# Side-chain replacements in an antibody Fv against a bacterial DUF4911 domain-containing protein

The site on this bacterial DUF4911 domain-containing protein posed a mixed chemical problem. Its helices presented aromatic and aliphatic side chains alongside charged ones, so a binder had to cover a nonpolar surface while providing partners for the polar groups nearby.

Target sequence: MMDTMAATSLACLRIRIAPEQIYFLKFILEAYDNLTIMSTVDRVEGVVELKYPLELEQDVKGVLQSMSRRLGLEDFNS

Starting Fv: VH: QVQLQESGPGLVKPSETLSLTCTVSGFSSGILLYHWVRQAPGKGLEWLGVITATGKTIYNTPFTSRLTISVDTSKNQFSLKLSSVTAADTAVYYCARADLPLNIHWGQGTLVTVSS VL: EIVLTQSPDFQSVTPKEKVTITCRASQSIRYNLHWYQQKPDQSPKLLIKHADELVSGIPSRFSGSGSGTDFTLTINSLEAEDAATYYCQQDFSSPPTFGQGTKLEIK

Predicted structure:
């Protein structure tokens, strides 16, 4: 259960992706707008954590959706 | 419609630097990735590297010491410099822009010959 | 890096026939496999993305299938304009790599 105090602070999202794509997601997030900080929680299992201002959550999820096939989001989070 | 055009010298002497510019025109949307790819005569395609609009790069491993890719968004241009060239670098060089989630637009390609 | 091996290297084919080109990856790449067409003196043209997603504007006679290590491009009823070299390409891991190509000619 995530309690980010979303109206006043960073939102936090954990997702699992293909481990081989961690470099690419980091590359895109750092280059796109530099608004999202990514940390690798588990490199072997592909678990990453994204922190971003809550008002940007739809933008962040939109970026993830645009790359979902490449990242394997359906396969790893279903 | 998006169009890409490579420009630069077609002949480069061994040990010198190969330098190309790609000019991009037309509509852009989404996340843009700017690629360089080459193809030696009669051979297959070889990815060289990619740059983002904010200047972040990834280079193919054999080229990391010789390759520089740069971008100038105010001119809608990105460029390639490959130093210390040899005859093995003779190829058609393509620029390409990927618009996520995988629209890709290619230039027409330009032949660069490395010869004395 | 991930090696993509295509088969066959070359095929001479009759119009209206079905053509199958295969691509095998040296390790699993899930469905991060794309197919390109390249005609002489032209740049590559994307046909299929993510193994089986036909790109808008590409004729429906083209289809792709496969996942993991084995992938197939099918041209269901070959047209004369399909004479070209076909490449598979992966972006599962860096660096992206291409297969060696399959050249199709018309008999």
């Amino acid at each position: 259960m995530m309690d980010t105090m979303a109206a006043t602070s960073l939102a936090c999202l954990r997702i699992r992706i293909a481990p081989e794509q961690i470099y690419f997601l980091k590359f895109i997030l750092e280059a796109y707008d530099n608004l999202t900080i990514m940390s690798t929680v588990d490199r072997v299992e592909g678990v990453v954590e994204l922190k971003y201002p809550l008002e940007l959550e739809q933008d962040v999820k939109g970026v993830l959706q645009s790359m979902s096939r490449r990242l394997g989001l359906e396969d790893f989070n279903s | 419609q998006v169009q890409l055009q490579e420009s630069g010298p077609g002949l480069v002497k061994p040990s010198e630097t190969l330098s190309l510019t790609c000019t991009v025109s037309g509509f852009s949307s989404g996340i843009l990735l700017y690629h360089w790819v080459r193809q030696a005569p009669g051979k297959g395609l070889e990815w060289l590297g990619v740059i983002t609009a904010t200047g972040k790069t990834i280079y193919n491993t054999p080229f990391t010491s010789r390759l520089t890719i740069s971008v100038d968004t105010s001119k809608n241009q990105f460029s390639l410099k490959l130093s210390s060239v040899t005859a093995a670098d003779t190829a058609v060089y393509y620029c390409a822009r990927a618009d996520l989630p995988l629209n890709i637009h290619w230039g027409q390609g330009t032949l660069v010959t490395v010869s004395s | 890096e991930i090696v993509l091996t295509q088969s066959p290297d070359f095929q001479s084919v009759t119009p209206k026939e079905k053509v199958t080109i295969t691509c095998r990856a040296s390790q699993s790449i899930r469905y991060n496999l794309h197919w390109y067409q390249q005609k002489p003196d032209q740049s590559p043209k994307l046909l299929i993305k993510h193994a089986d997603e036909l790109v808008s504007g590409i004729p429906s006679r083209f289809s792709g299938s496969g996942s993991g290590t084995d992938f197939t491009l099918t041209i269901n009823s070959l047209e004369a304009e399909d004479a070209a070299t076909y490449y598979c390409q992966q972006d599962f891991s860096s660096p992206p790599t291409f297969g060696q190509g399959t050249k199709l000619e018309i008999k």

All structures and binding effects described here were computed, not measured. Residues are numbered sequentially along each chain, with antibody residues marked heavy or light.

In the starting model, the heavy chain covered the nonpolar surface around target Phe24, Phe27, Ile28 and Met67. The light chain supplied hydrogen bonds and salt bridges, notably to target Arg69 and Arg70.

## 1. Heavy K56H

Heavy Lys56, in CDR-H2, rested against target Phe27. Its replacement with histidine left predicted binding about the same and was not kept. The ring retained Phe27 and also reached target Glu30, an extra contact that apparently added little.

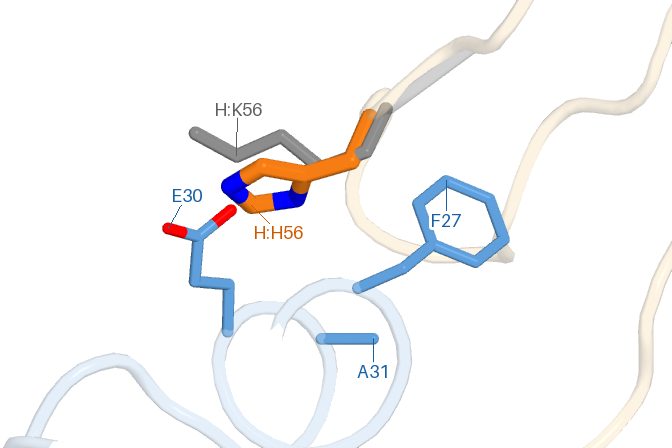
Heavy K56H is shown with the old side chain in gray, the new one in orange, and target Phe27, Glu30 and Ala31 in blue. Each close-up shows one of several predicted models, with close polar atoms joined by dashes; only those that persist from model to model count as bonds in the text.

## 2. Light E53D

Light Glu53, in CDR-L2, formed a salt bridge with target Arg69. Aspartate came out level in the prediction, so glutamate stayed. The shorter acid made the same bridge, suggesting that the flexible arginine could accommodate either length.

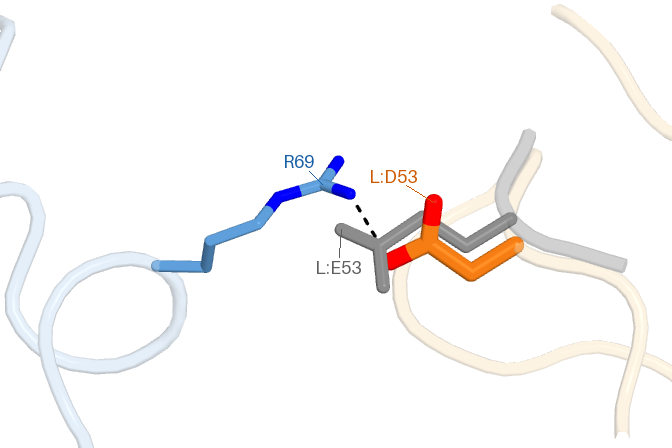
Light E53D is shown with target Arg69.

## 3. Light N32Y

Light Asn32, in CDR-L1, hydrogen-bonded to the backbone of target Arg70. Tyrosine was expected to leave affinity essentially unchanged and was not carried forward. It preserved that bond and lay against target Gln21 and Arg70, polar partners that perhaps offered a ring little net benefit.

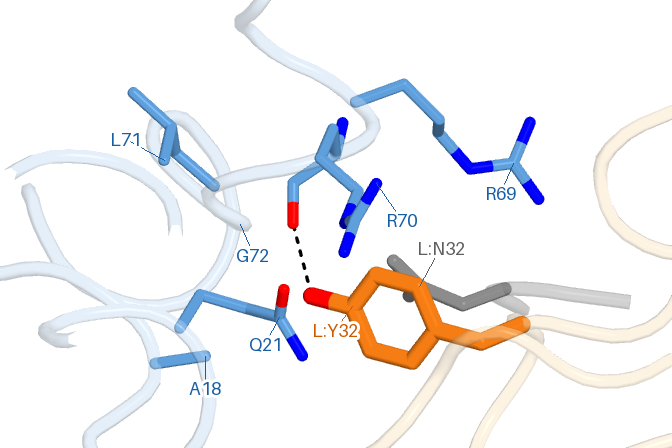
Light N32Y is shown with target Gln21, Arg69, Arg70 and their neighbors.

## 4. Light S93N

Light Ser93, in CDR-L3, only grazed target Gln21 and Tyr23. With asparagine, the modelled interaction was about as strong as before, and serine was retained. The new residue met target Glu20, possibly gaining no more than it gave up in contact with water.

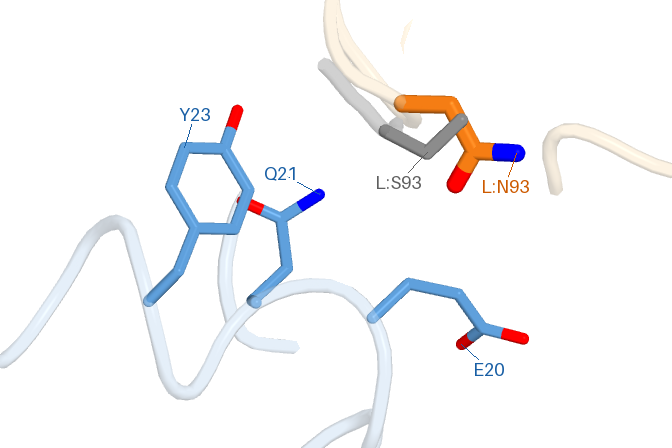
Light S93N is shown with target Glu20, Gln21 and Tyr23.

## 5. Heavy L100V

Heavy Leu100, in CDR-H3, sat against target Met67. Valine made no clear difference to predicted binding and was not adopted. It still reached Met67, so a smaller aliphatic group seemed sufficient in this background.

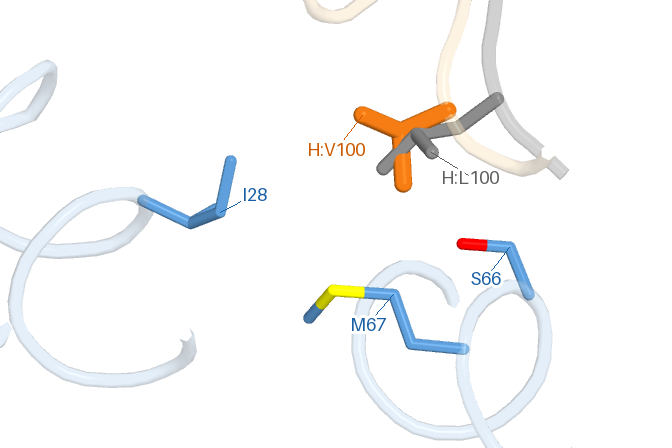
Heavy L100V is shown with target Ile28, Ser66 and Met67.

## 6. Heavy I58V

Heavy Ile58, in CDR-H2, contacted target Tyr23 and Phe27. Valine was predicted to weaken binding greatly, leaving the starting Fv as the best design so far. The variant could not be placed reliably on the target, so its contacts were unknown. Removing a methyl group may have loosened the fit against the aromatic pair.

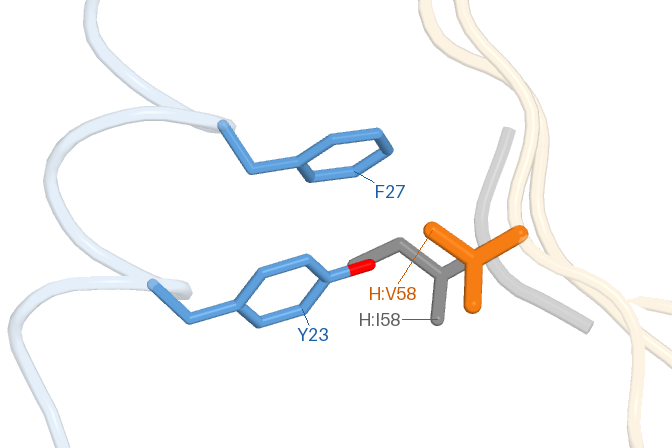
Heavy I58V is shown with target Tyr23 and Phe27.

## 7. Heavy T52L

Heavy Thr52, in CDR-H2, touched target Phe27 and Ala31. Leucine was expected to enhance affinity greatly, and this variant became the best design so far. It kept Phe27 but gave up Ala31, while the contact with target Val63 passed from heavy Ile31 to heavy Leu100. A larger side chain without a hydroxyl probably suited the phenyl ring better, and the shift in neighboring contacts may have contributed.

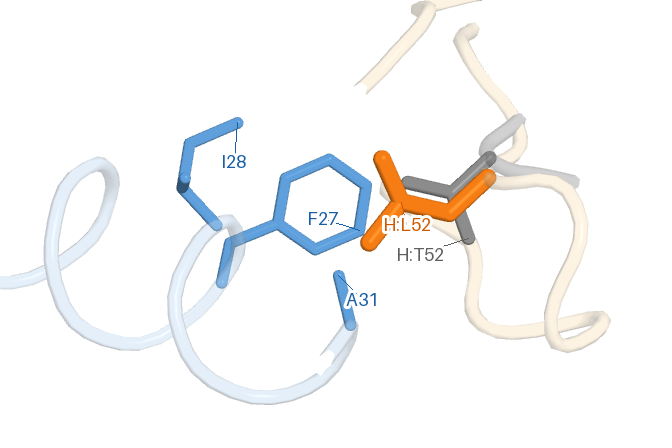
Heavy T52L is shown with target Phe27, Ile28 and Ala31.

## 8. Heavy L33I

Heavy Leu33, in CDR-H1, lay against target Phe24 and Ile28. Isoleucine came out far behind in the prediction and was dropped. It touched the same residues, but heavy Leu100 lost target Val63 and heavy Pro101 lost target Ser66, while light Arg30 gained target Asp75. Branching closer to the backbone may have disturbed the seating of CDR-H3.

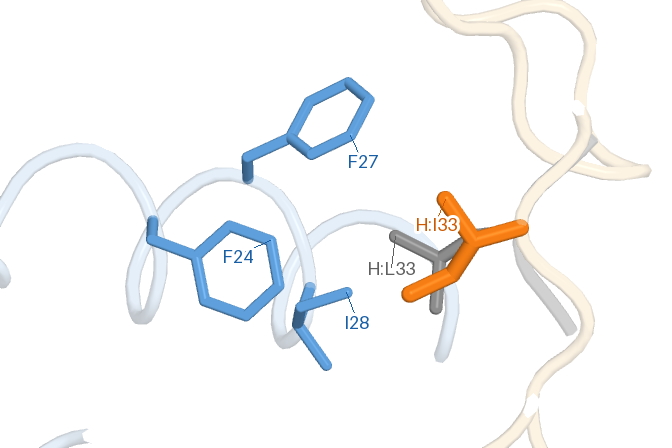
Heavy L33I is shown with target Phe24, Phe27 and Ile28.

## 9. Light D91G

Light Asp91, in CDR-L3, pressed against target Arg70 in a salt bridge, and its backbone hydrogen-bonded to target Gln21 and Arg70. With glycine, the modelled interaction got weaker, so aspartate stayed. Only the backbone bond to Arg70 survived at this position, and light Tyr31 and Asn32 lost their bonds to the target backbone. New contacts from light Phe92 and Ser94 apparently could not offset these losses and the missing charge.

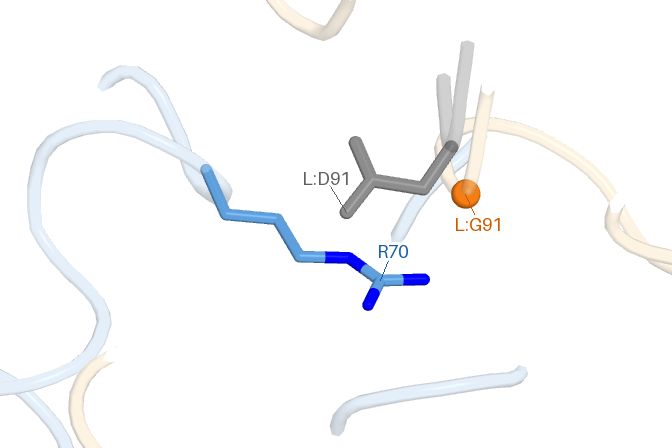
Light D91G is shown with target Arg70.

## 10. Heavy P101R

Heavy Pro101, in CDR-H3, contacted target Ser66. Arginine was predicted to strengthen binding and joined heavy T52L in the best design so far. It also touched Ser66 and formed no salt bridge, so the contacts did not explain the gain. Release of proline's backbone constraint was one possibility.

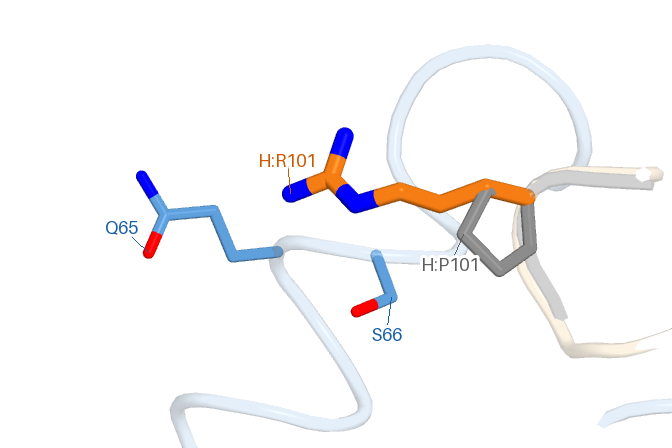
Heavy P101R is shown with target Gln65 and Ser66.

## 11. Light R30L

Light Arg30, in CDR-L1, had initially formed a salt bridge with target Asp75, but by this step it only brushed target Ala18 and Gly72. The leucine variant was less likely to bind, by the model, and was set aside. Leucine made marginal contact with Ala18. Such faint contacts did not account for the decline, although a longer-range charge attraction may have been lost.

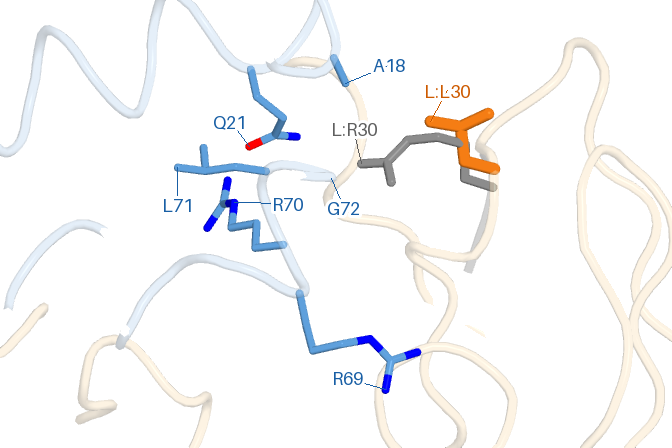
Light R30L is shown with target Ala18, Gly72 and nearby residues.

## 12. Light N32Y

Light Asn32 still bonded to the backbone of target Arg70 when tyrosine was tried again, now alongside heavy T52L/P101R. The replacement was expected to reduce affinity and was not kept. Tyrosine made the same contacts as in step 3, but heavy Leu33 lost target Ile28, and target Val63 passed from heavy Leu100 back to heavy Ile31. The ring's bulk may have been harder to accommodate with the altered heavy chain.

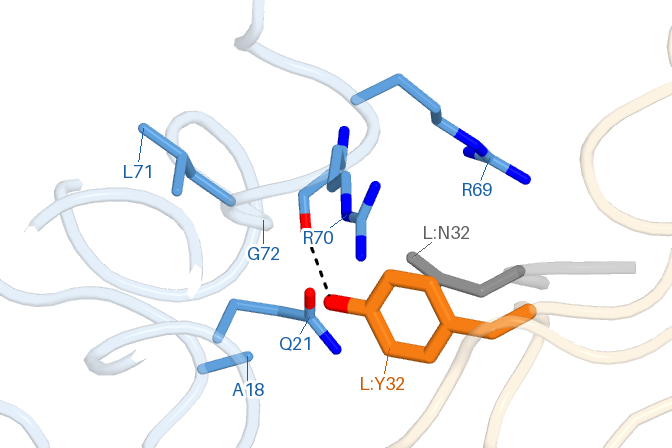
Light N32Y is shown with target Ala18, Gln21 and Arg69 through Gly72.

## 13. Light D91E

Light Asp91, the salt-bridge partner of target Arg70, was lengthened to glutamate. Predicted affinity hardly moved, and aspartate was retained. Glutamate preserved the bridge and the backbone bonds to target Gln21 and Arg70. Taken with the glycine result, this suggested that charge mattered more than exact length.

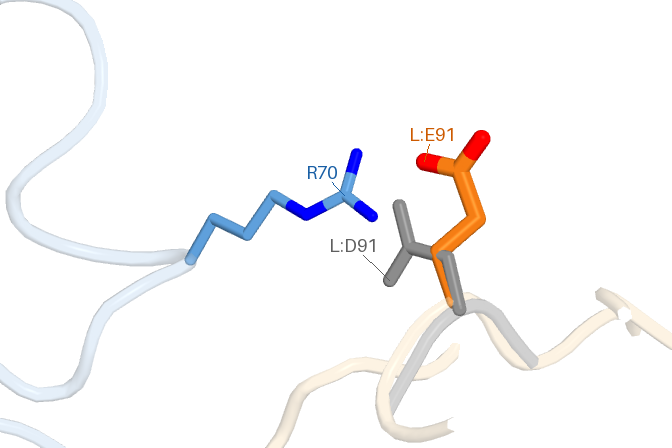
Light D91E is shown with target Arg70.

## 14. Heavy L52Y

Heavy Leu52 rested on target Phe27. Tyrosine came out behind in the prediction, so leucine remained. The new side chain touched target Phe27, Glu30 and Ala31 and hydrogen-bonded to the backbone of Phe27 and Ala31. As with threonine, the cost of burying a hydroxyl may have outweighed the wider contact.

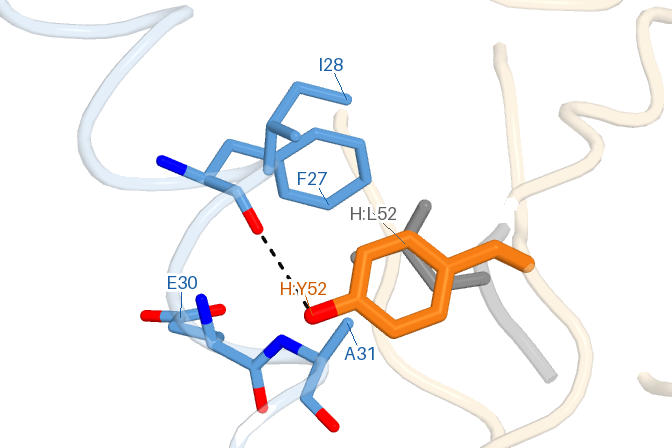
Heavy L52Y is shown with target Phe27, Ile28, Glu30 and Ala31.

## 15. Light R30S

Light Arg30, still only skimming target Ala18 and Gly72, was replaced with serine. This was predicted to weaken binding and was discarded. Serine made no lasting target contact, and light Tyr31 lost its hold on target Arg69, although light Phe92 gained Ala18. Because leucine had also fallen behind, arginine's charge or reach may have helped indirectly.

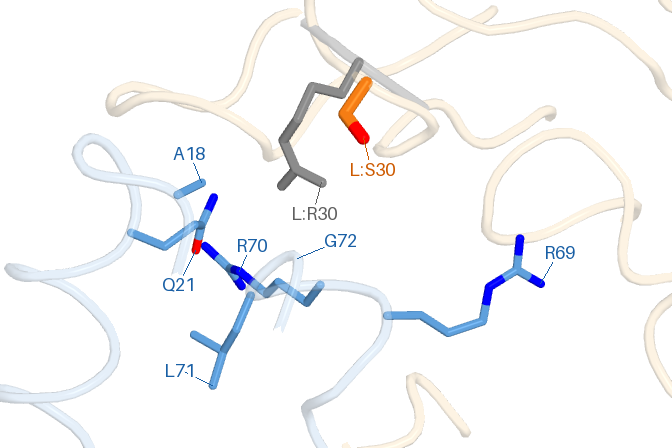
Light R30S is shown with target Ala18, Arg69, Gly72 and their neighbors.

## 16. Heavy L100Y

Heavy Leu100 by now nestled among target Ile28, Val63, Ser66 and Met67. With tyrosine, the modelled interaction got much weaker, and leucine stayed. The ring kept only Ser66 and Met67, and light Tyr31 lost its bond to the backbone of target Arg69. A new hydrogen bond from heavy Arg101 to Ser66 and a contact between light Arg30 and target Asp75 did not compensate. This spot had earlier tolerated valine and was probably too confined for tyrosine.

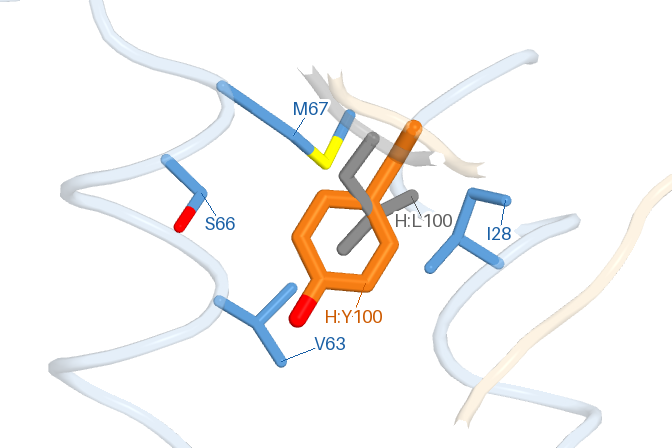
Heavy L100Y is shown with target Ile28, Val63, Ser66 and Met67.

## The resulting design and the target's preferences

The best design overall carried heavy T52L/P101R. It came out far ahead of the starting Fv in the prediction, with moderate confidence in its modelled interface.

Final Fv: VH: QVQLQESGPGLVKPSETLSLTCTVSGFSSGILLYHWVRQAPGKGLEWLGVILATGKTIYNTPFTSRLTISVDTSKNQFSLKLSSVTAADTAVYYCARADLRLNIHWGQGTLVTVSS VL: EIVLTQSPDFQSVTPKEKVTITCRASQSIRYNLHWYQQKPDQSPKLLIKHADELVSGIPSRFSGSGSGTDFTLTINSLEAEDAATYYCQQDFSSPPTFGQGTKLEIK

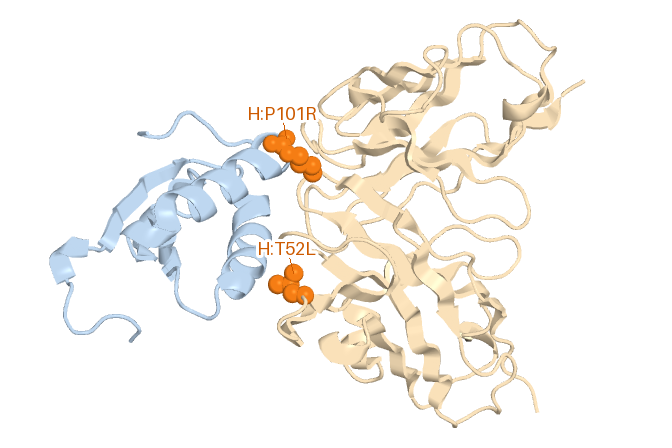
The final complex is shown with the target in pale blue, the Fv in pale orange and the heavy T52L/P101R side chains as orange spheres.

On the target's nonpolar surface, the predictions favored aliphatic side chains of particular shapes: heavy Leu52 and Ile58 on target Phe27, heavy Leu33 on target Phe24 and Ile28, and heavy Leu100 beside target Val63 and Met67. Opposite the target's arginines, they accepted either acid at light 53 and light 91. They also preferred arginine at heavy 101 and light 30, for reasons the contacts left open.

The predictions disfavored shortening heavy Ile58, moving the branch of heavy Leu33 and removing the acid at light 91. They also argued against tyrosine at heavy 52, heavy 100 and, in the final background, light 32, even where it touched more of the target.